# Fitting a helical minibinder to a restriction endonuclease

The surface covered by this binder is a patch of strands and adjoining loops on a restriction endonuclease from Bacillales. It mixes nonpolar side chains with polar groups, and the binder, a 77-residue miniprotein, lays two helices against it. Every structure and every effect on binding described here is a computed prediction, with no measurement behind it.

Target sequence: MNILENIVTELTPKEFEVYCLELLKTTNVELENCTIKHNQIIKTNDGSYQLDGLIEFNHFGVNYKTVVECKRYKSKIKRSQIQILHDTIQRIGANKGIFISTSSFQQGAMDYARIHGITLLQIVNSSIMTIQNSLSPRKIMDFSYPKYTFAIYDLKLQCPTNFAYYGNAEPLVNLLLE

Starting binder sequence: SDSEEEIEELAEELEQLFEIRKAIRERMAELVERLEESGDDDENEELEEELEDYRAAMAEVMQRVLELFERLIELQQ

At the outset, binder M28 on helix 1 rests against target L157 and C159. On helix 2, R55, M58, M62, V65 and L66 follow the target from L157 to F163 and across to V124. Each candidate makes several replacements in the parent, meaning the best design so far.

## The strand from C159 to F163 and its surroundings

Is E15R+M62L+E70Y likely to strengthen binding?

Prediction: No, it is probably neutral, and the parent stays. Leucine at binder position 62 keeps methionine's contacts with target P160, T161 and F163 but loses N162, suggesting that another nonpolar side chain can serve here. The pose shifts, binder Y70 only grazes the target, and position 15 still makes no lasting contact.

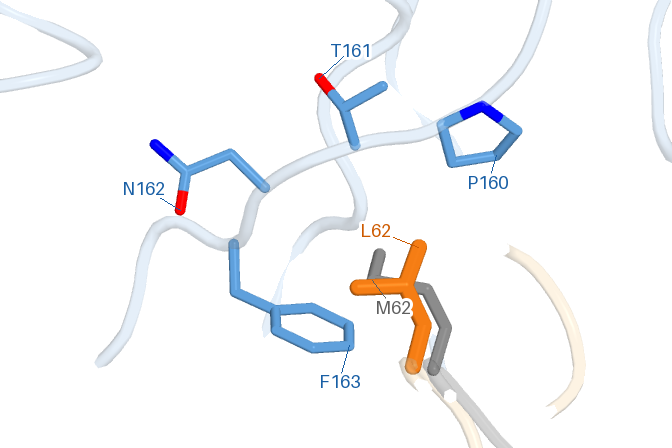
M62L beside target P160, T161, N162 and F163, with the old side chain gray, the new one orange and target residues blue. The close-ups each come from a single predicted structure, whose polar contacts are dashed; the text follows the consensus of the predictions, so the two can differ.

True or false: L14F+M58E+V65G+L66I would outperform the parent in binding the target.

Prediction: False, it would fall far short. No reliable bound arrangement emerges. In the parent, M58 lies against target T161, while V65 and L66 meet target F163. Adding a charge at 58 and removing the side chain at 65 plausibly spoil this nonpolar face.

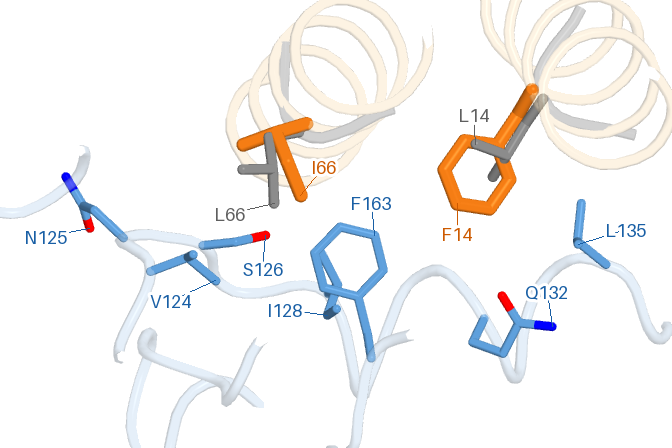
L66I and L14F overlaid on the parent's pose, near target V124, S126, I128 and F163.

Should E15W+R25S+M28H+A29H go into the affinity-maturation round?

Prediction: No; it seems to undermine binding severely. The binder cannot be placed with confidence. Its M28 had covered target L157 and C159, and the stiffer, more polar histidine may suit that pair poorly, though the other replacements could contribute.

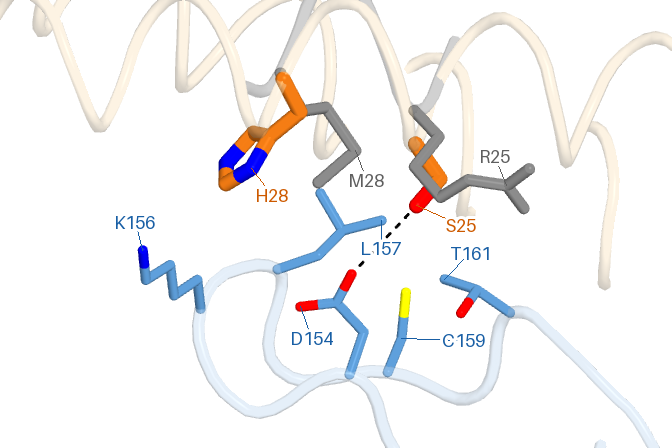
R25S and M28H with target D154, K156, L157, C159 and T161.

Will the target be bound less tightly after A56N+F69W+I73R?

Prediction: No, more tightly, and this candidate becomes the parent. None of these helix 2 positions had a stable contact before. Now W69 lies against target I128, F163 and Y165, so its larger ring may reach surface that phenylalanine missed. Binder R73 meets target S127, despite the like charge of target K147 nearby, and N56 stays out of contact. On helix 1, R21 gains a hydrogen bond to the target's T161 backbone, and V32 reaches target L157. No single replacement can take the credit.

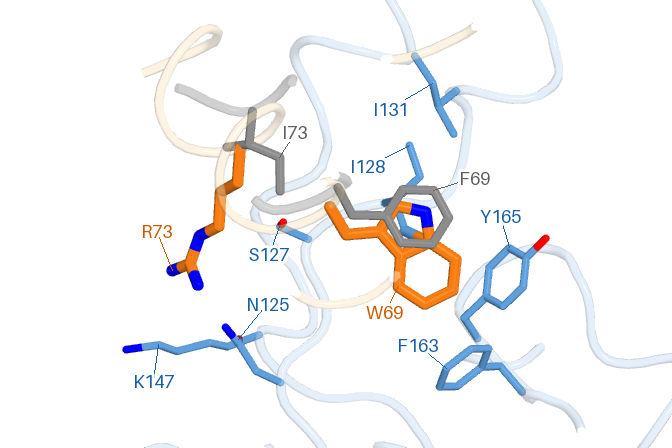
F69W and I73R with target S127, I128, K147, F163 and Y165.

Is M28D+A29F+M62S+Q76S likely to strengthen binding?

Prediction: No, it probably weakens it greatly. The model finds no dependable pose. Binder M28 and M62, which covered target L157 and C159 through F163, both become short and polar, presumably leaving that surface bare. Binder Q76 also had contacts to lose, including a hydrogen bond to the target's M141 backbone.

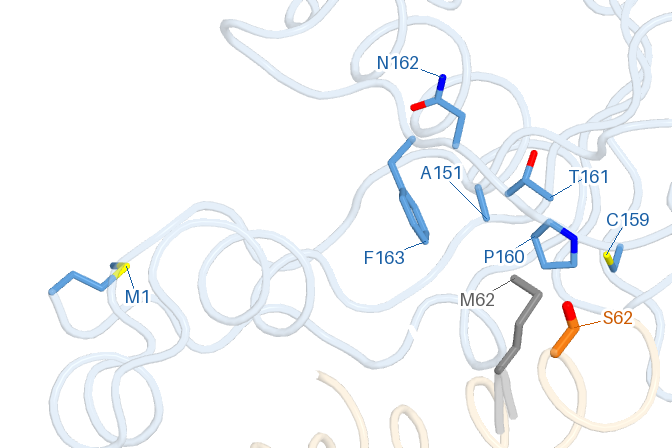
M62S with target A151 and C159 through F163.

True or false: R55Y+M62Q+Q76K would bind the target better than the parent does.

Prediction: False, it would do far worse. Its position on the target is uncertain. The parent's R55 hydrogen-bonds to the backbone of target L157, a geometry tyrosine may not reproduce. Glutamine at 62 is close to methionine in size but brings a polar amide toward target P160 and F163.

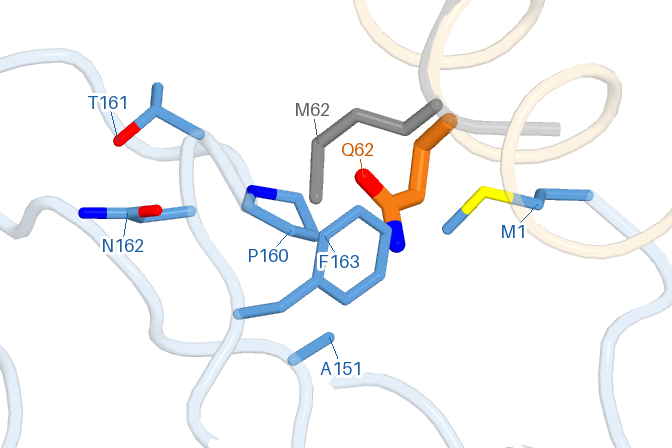
M62Q overlaid on the parent's pose, with target A151 and P160 through F163.

## The flanking loops and the strands between them

Should F18Y+V32E+R73Y be taken into affinity maturation?

Prediction: No; it seems to weaken binding. Binder Y73 loses arginine's contact with target S127, and R21 loses its hydrogen bond to target T161. Binder E32 keeps target L157 and adds K156, while position 18 stays unengaged. Removing the like charge near target K147 apparently does not make up for the losses.

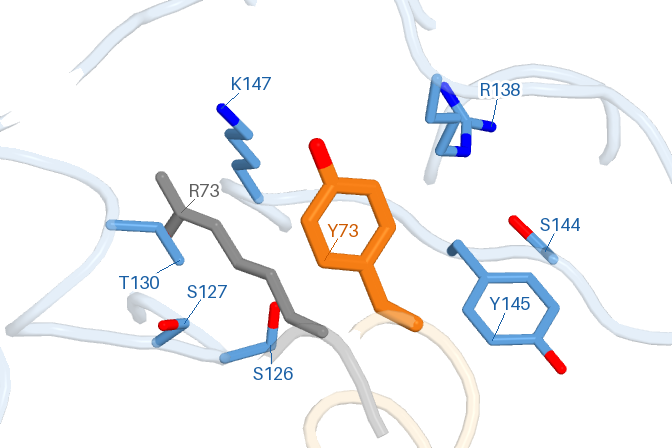
R73Y with target S126, S127, Y145 and K147.

Will the target be held less tightly after R25M+A29S+R55D+Q63M?

Prediction: Yes, far less tightly. No convincing complex is found. In the parent, R25 forms a salt bridge with target D154, while R55 and Q63 hydrogen-bond to the target backbone at L157 and N2. Neither methionine nor aspartate has a side chain suited to donating such bonds, which may explain the drop.

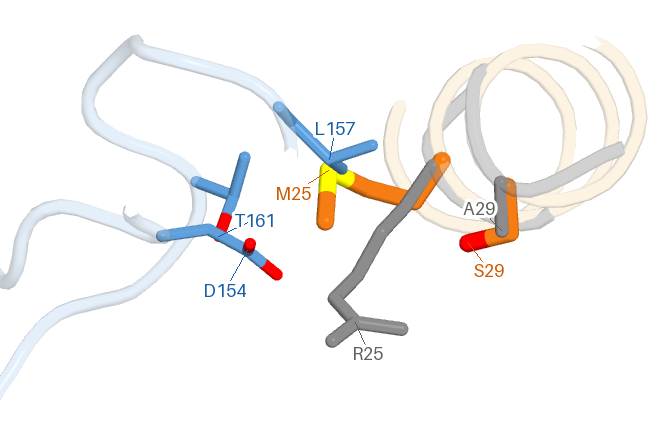
R25M and A29S overlaid on the parent's pose, with target D154, L157 and T161.

Is F18L+R55N+M62Q likely to improve binding?

Prediction: No, it probably weakens it sharply. The pose is again unresolved. Binder F18 had no regular contact, so suspicion falls on the other two positions. Asparagine may be too short to reach the target's L157 backbone, and glutamine too polar beside target F163.

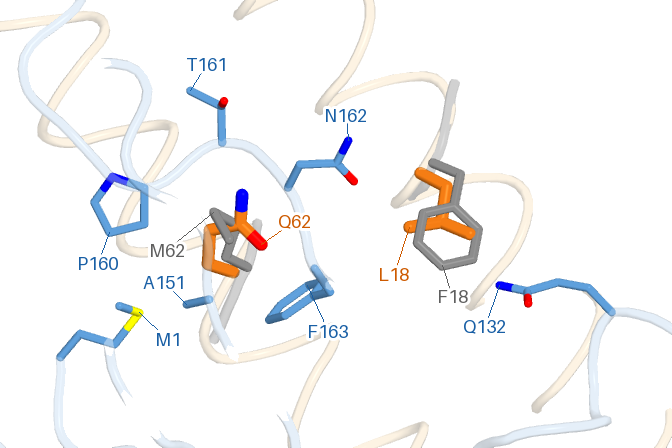
M62Q and F18L overlaid on the parent's pose, with target Q132 and P160 through F163.

True or false: L14W+E70D+L72Y would outperform the parent.

Prediction: False, it would underperform. Binder L14 had rested on target I131, and L72 had brushed target F143, but neither aromatic successor keeps a stable contact. Binder D70 merely skims target S126 and S127, and V32 loses target L157. Larger rings do not automatically bring more packing.

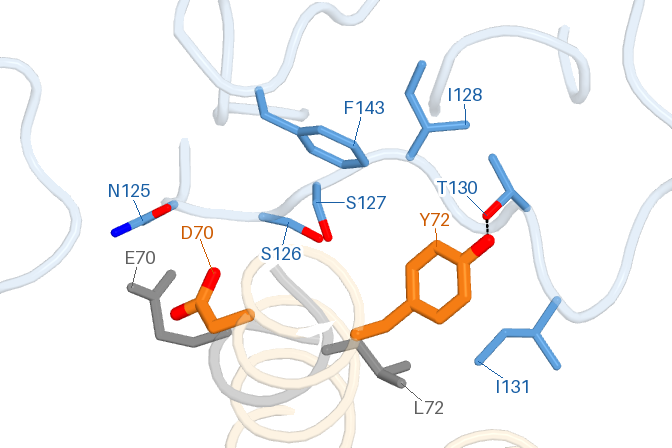
E70D and L72Y with target S126, S127, I131 and F143.

Does R55N+L66V+R73T belong in the affinity-maturation round?

Prediction: No; it seems to damage binding badly. The binder has no trustworthy placement. All three side chains get shorter, so lost reach is a reasonable guess: from 55 to the target's L157 backbone, from 66 to target I3, V124 and F163, and from 73 to target S127.

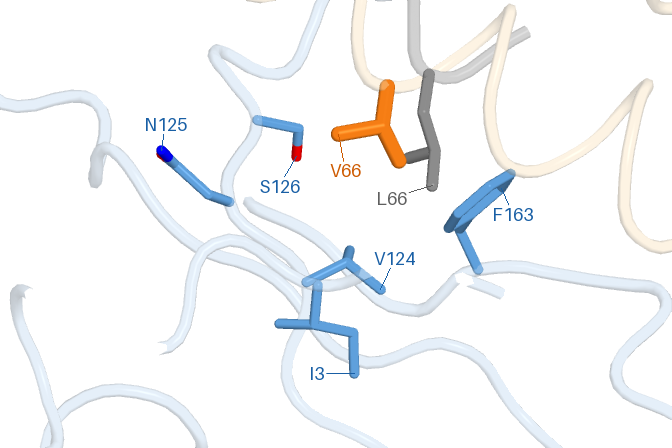
L66V with target I3, V124, N125, S126 and F163.

Will the target be bound less tightly after S3R+A11E+R25K+A59G?

Prediction: No, more tightly, and this candidate becomes the parent. Where alanine had no lasting contact, binder E11 on helix 1 hydrogen-bonds to target Y145 and lies against it. Binder K25 gives up the salt bridge to target D154, keeps T161 and adds L157, while binder R3 and G59 are unengaged.

The pose shifts as well. Binder W69 gains target Y145 and P146, L72 gains Y145, and R73 leaves target S127 for Y145, K147 and a hydrogen bond to the P146 backbone. This gathering around one loop plausibly explains the gain, although the four replacements cannot be separated.

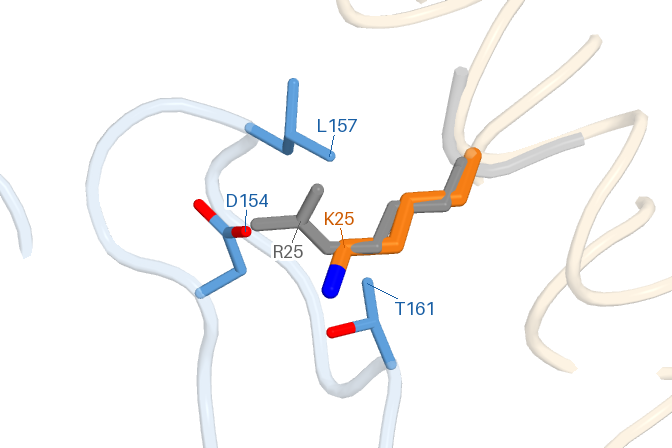
R25K with target D154, L157 and T161.

## Around T161, F163 and Y145

Is R21Y+K25R+V65L+L66D likely to strengthen binding?

Prediction: No, it probably weakens it drastically. No pose stands out as reliable. Binder L66 had nestled against target V124, N125 and F163, where burying an aspartate should be costly. Tyrosine at 21 may also forfeit the hydrogen bond to the target's T161 backbone.

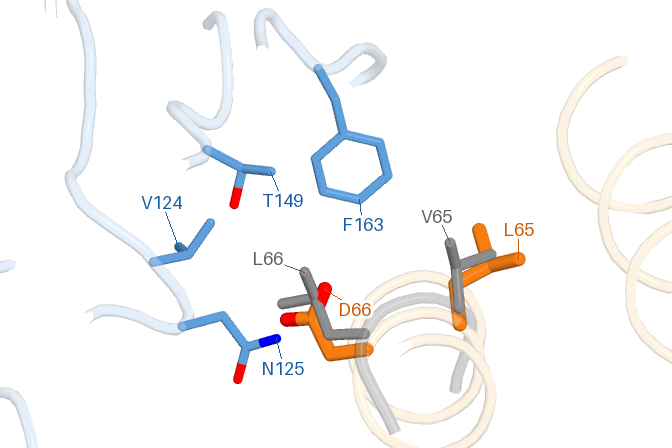
L66D and V65L overlaid on the parent's pose, with target V124, N125, T149 and F163.

True or false: R21K+A29L+M58I would beat the parent at binding the target.

Prediction: False, the two would roughly tie, so the parent stays. Binder K21 preserves the bond to the target's T161 backbone, and L29 turns a glancing touch on target L157 into packing. Binder I58 keeps target T161, but both it and M28 lose target C159. Gains and losses may cancel.

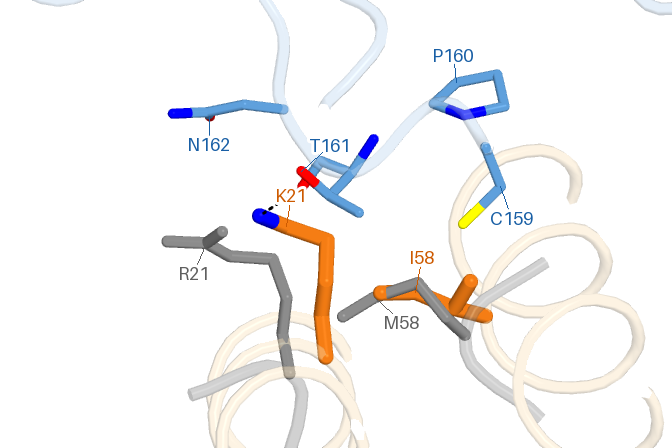
M58I and R21K with target C159, P160, T161 and N162.

Should E36W+M62F+L66I+R73E go into affinity maturation?

Prediction: No; it seems to undermine binding. There are new contacts: binder W36 settles on target K156, F62 adds target A151, and F18 reaches target F163. However, I66 retains only target V124, and E73 loses arginine's hold on target Y145 through K147. Binder E11 also lets go of target Y145, and K25 of target L157. These losses appear to outweigh the added packing.

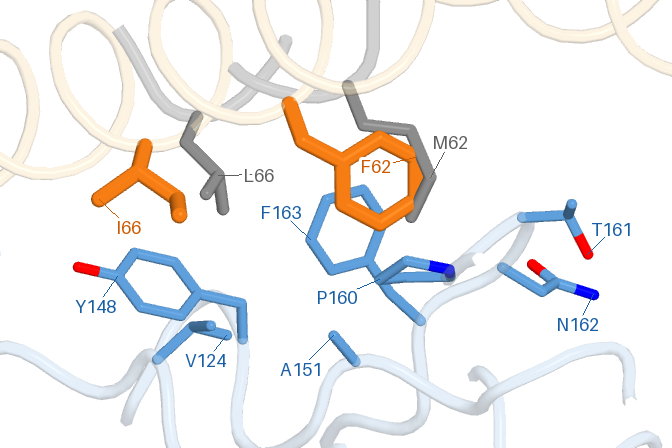
M62F and L66I with target V124, A151 and P160 through F163.

Will the target be held less tightly after R21Y+M28W+W69T+R73W?

Prediction: Yes, much less tightly. The complex cannot be modelled with confidence. Threonine at 69 is probably too small to span target Y145, P146, F163 and Y165. Meanwhile, bulky rings replace two arginines that bonded to the target backbone and the flexible methionine beside target L157 and C159.

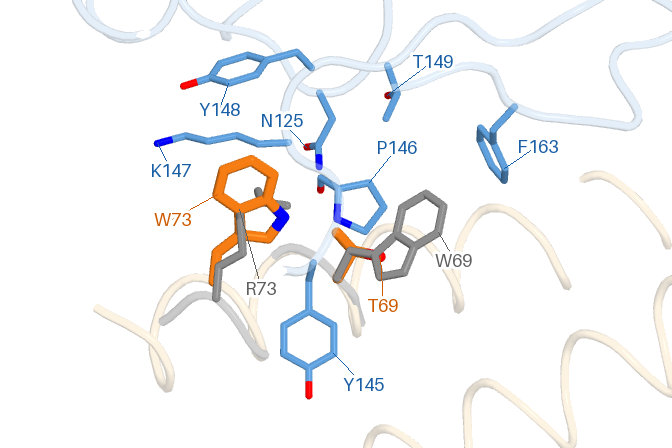
R73W and W69T overlaid on the parent's pose, with target Y145, P146, K147 and F163.

Is R21Q+A57I+W69F likely to tighten binding?

Prediction: No, it probably weakens it. Binder F69 keeps target P146 and Y165 but loses Y145 and F163. Binder Q21 still bonds to the target's T161 backbone and position 57 remains out of contact, making the smaller ring a plausible cause. Elsewhere, binder K25, R55 and M58 lose target L157, Q158 and C159, respectively.

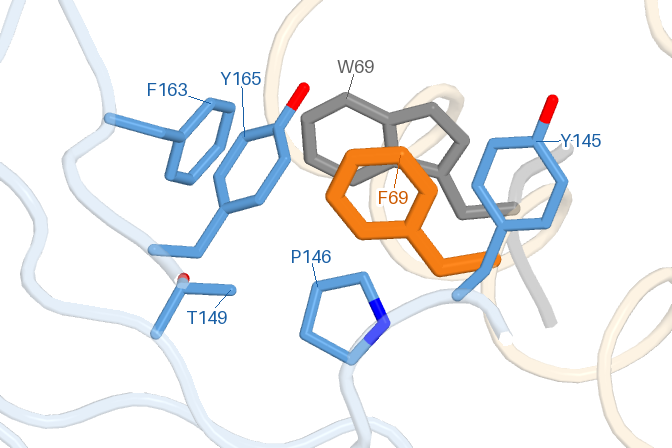
W69F with target Y145, P146, T149, F163 and Y165.

## The whole interface

The best design overall combines A56N+F69W+I73R with S3R+A11E+R25K+A59G. It is predicted to bind far better than the starting design, and its interface is modelled with confidence.

Final binder sequence: SDREEEIEELEEELEQLFEIRKAIKERMAELVERLEESGDDDENEELEEELEDYRNAMGEVMQRVLELWERLRELQQ

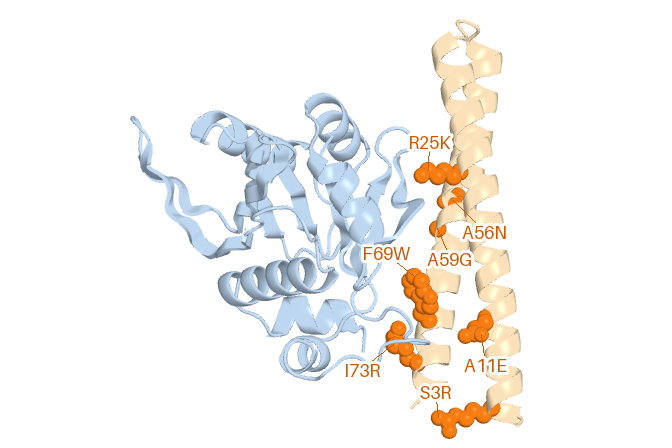
The final complex, with the target pale blue, the binder pale orange and side chains that differ from the start as orange spheres.

The predictions favor a nonpolar core of binder M28, M58, M62, V65 and L66 over the target's V124 and the stretch from L157 to F163. Leucine at 62 and isoleucine at 58 appear tolerable. Beside that core, they favor long hydrogen-bond donors aimed at the target backbone: R55 to L157, R73 to P146, and arginine or lysine at 21 to T161. They also favor tryptophan at 69, linking target F163 and Y165 to the loop around Y145, with binder E11, L72 and Q76 gathered on that tyrosine.

Since replacements always come in groups, what to avoid is an inference. The predictions disfavor candidates that put polar or charged residues in the core, exchange the arginine at 55 or 73, replace the leucine at 66, or shrink the tryptophan at 69. They lean toward a binder that keeps the strand covered and its backbone hydrogen bonds intact while also reaching the target's Y145 loop.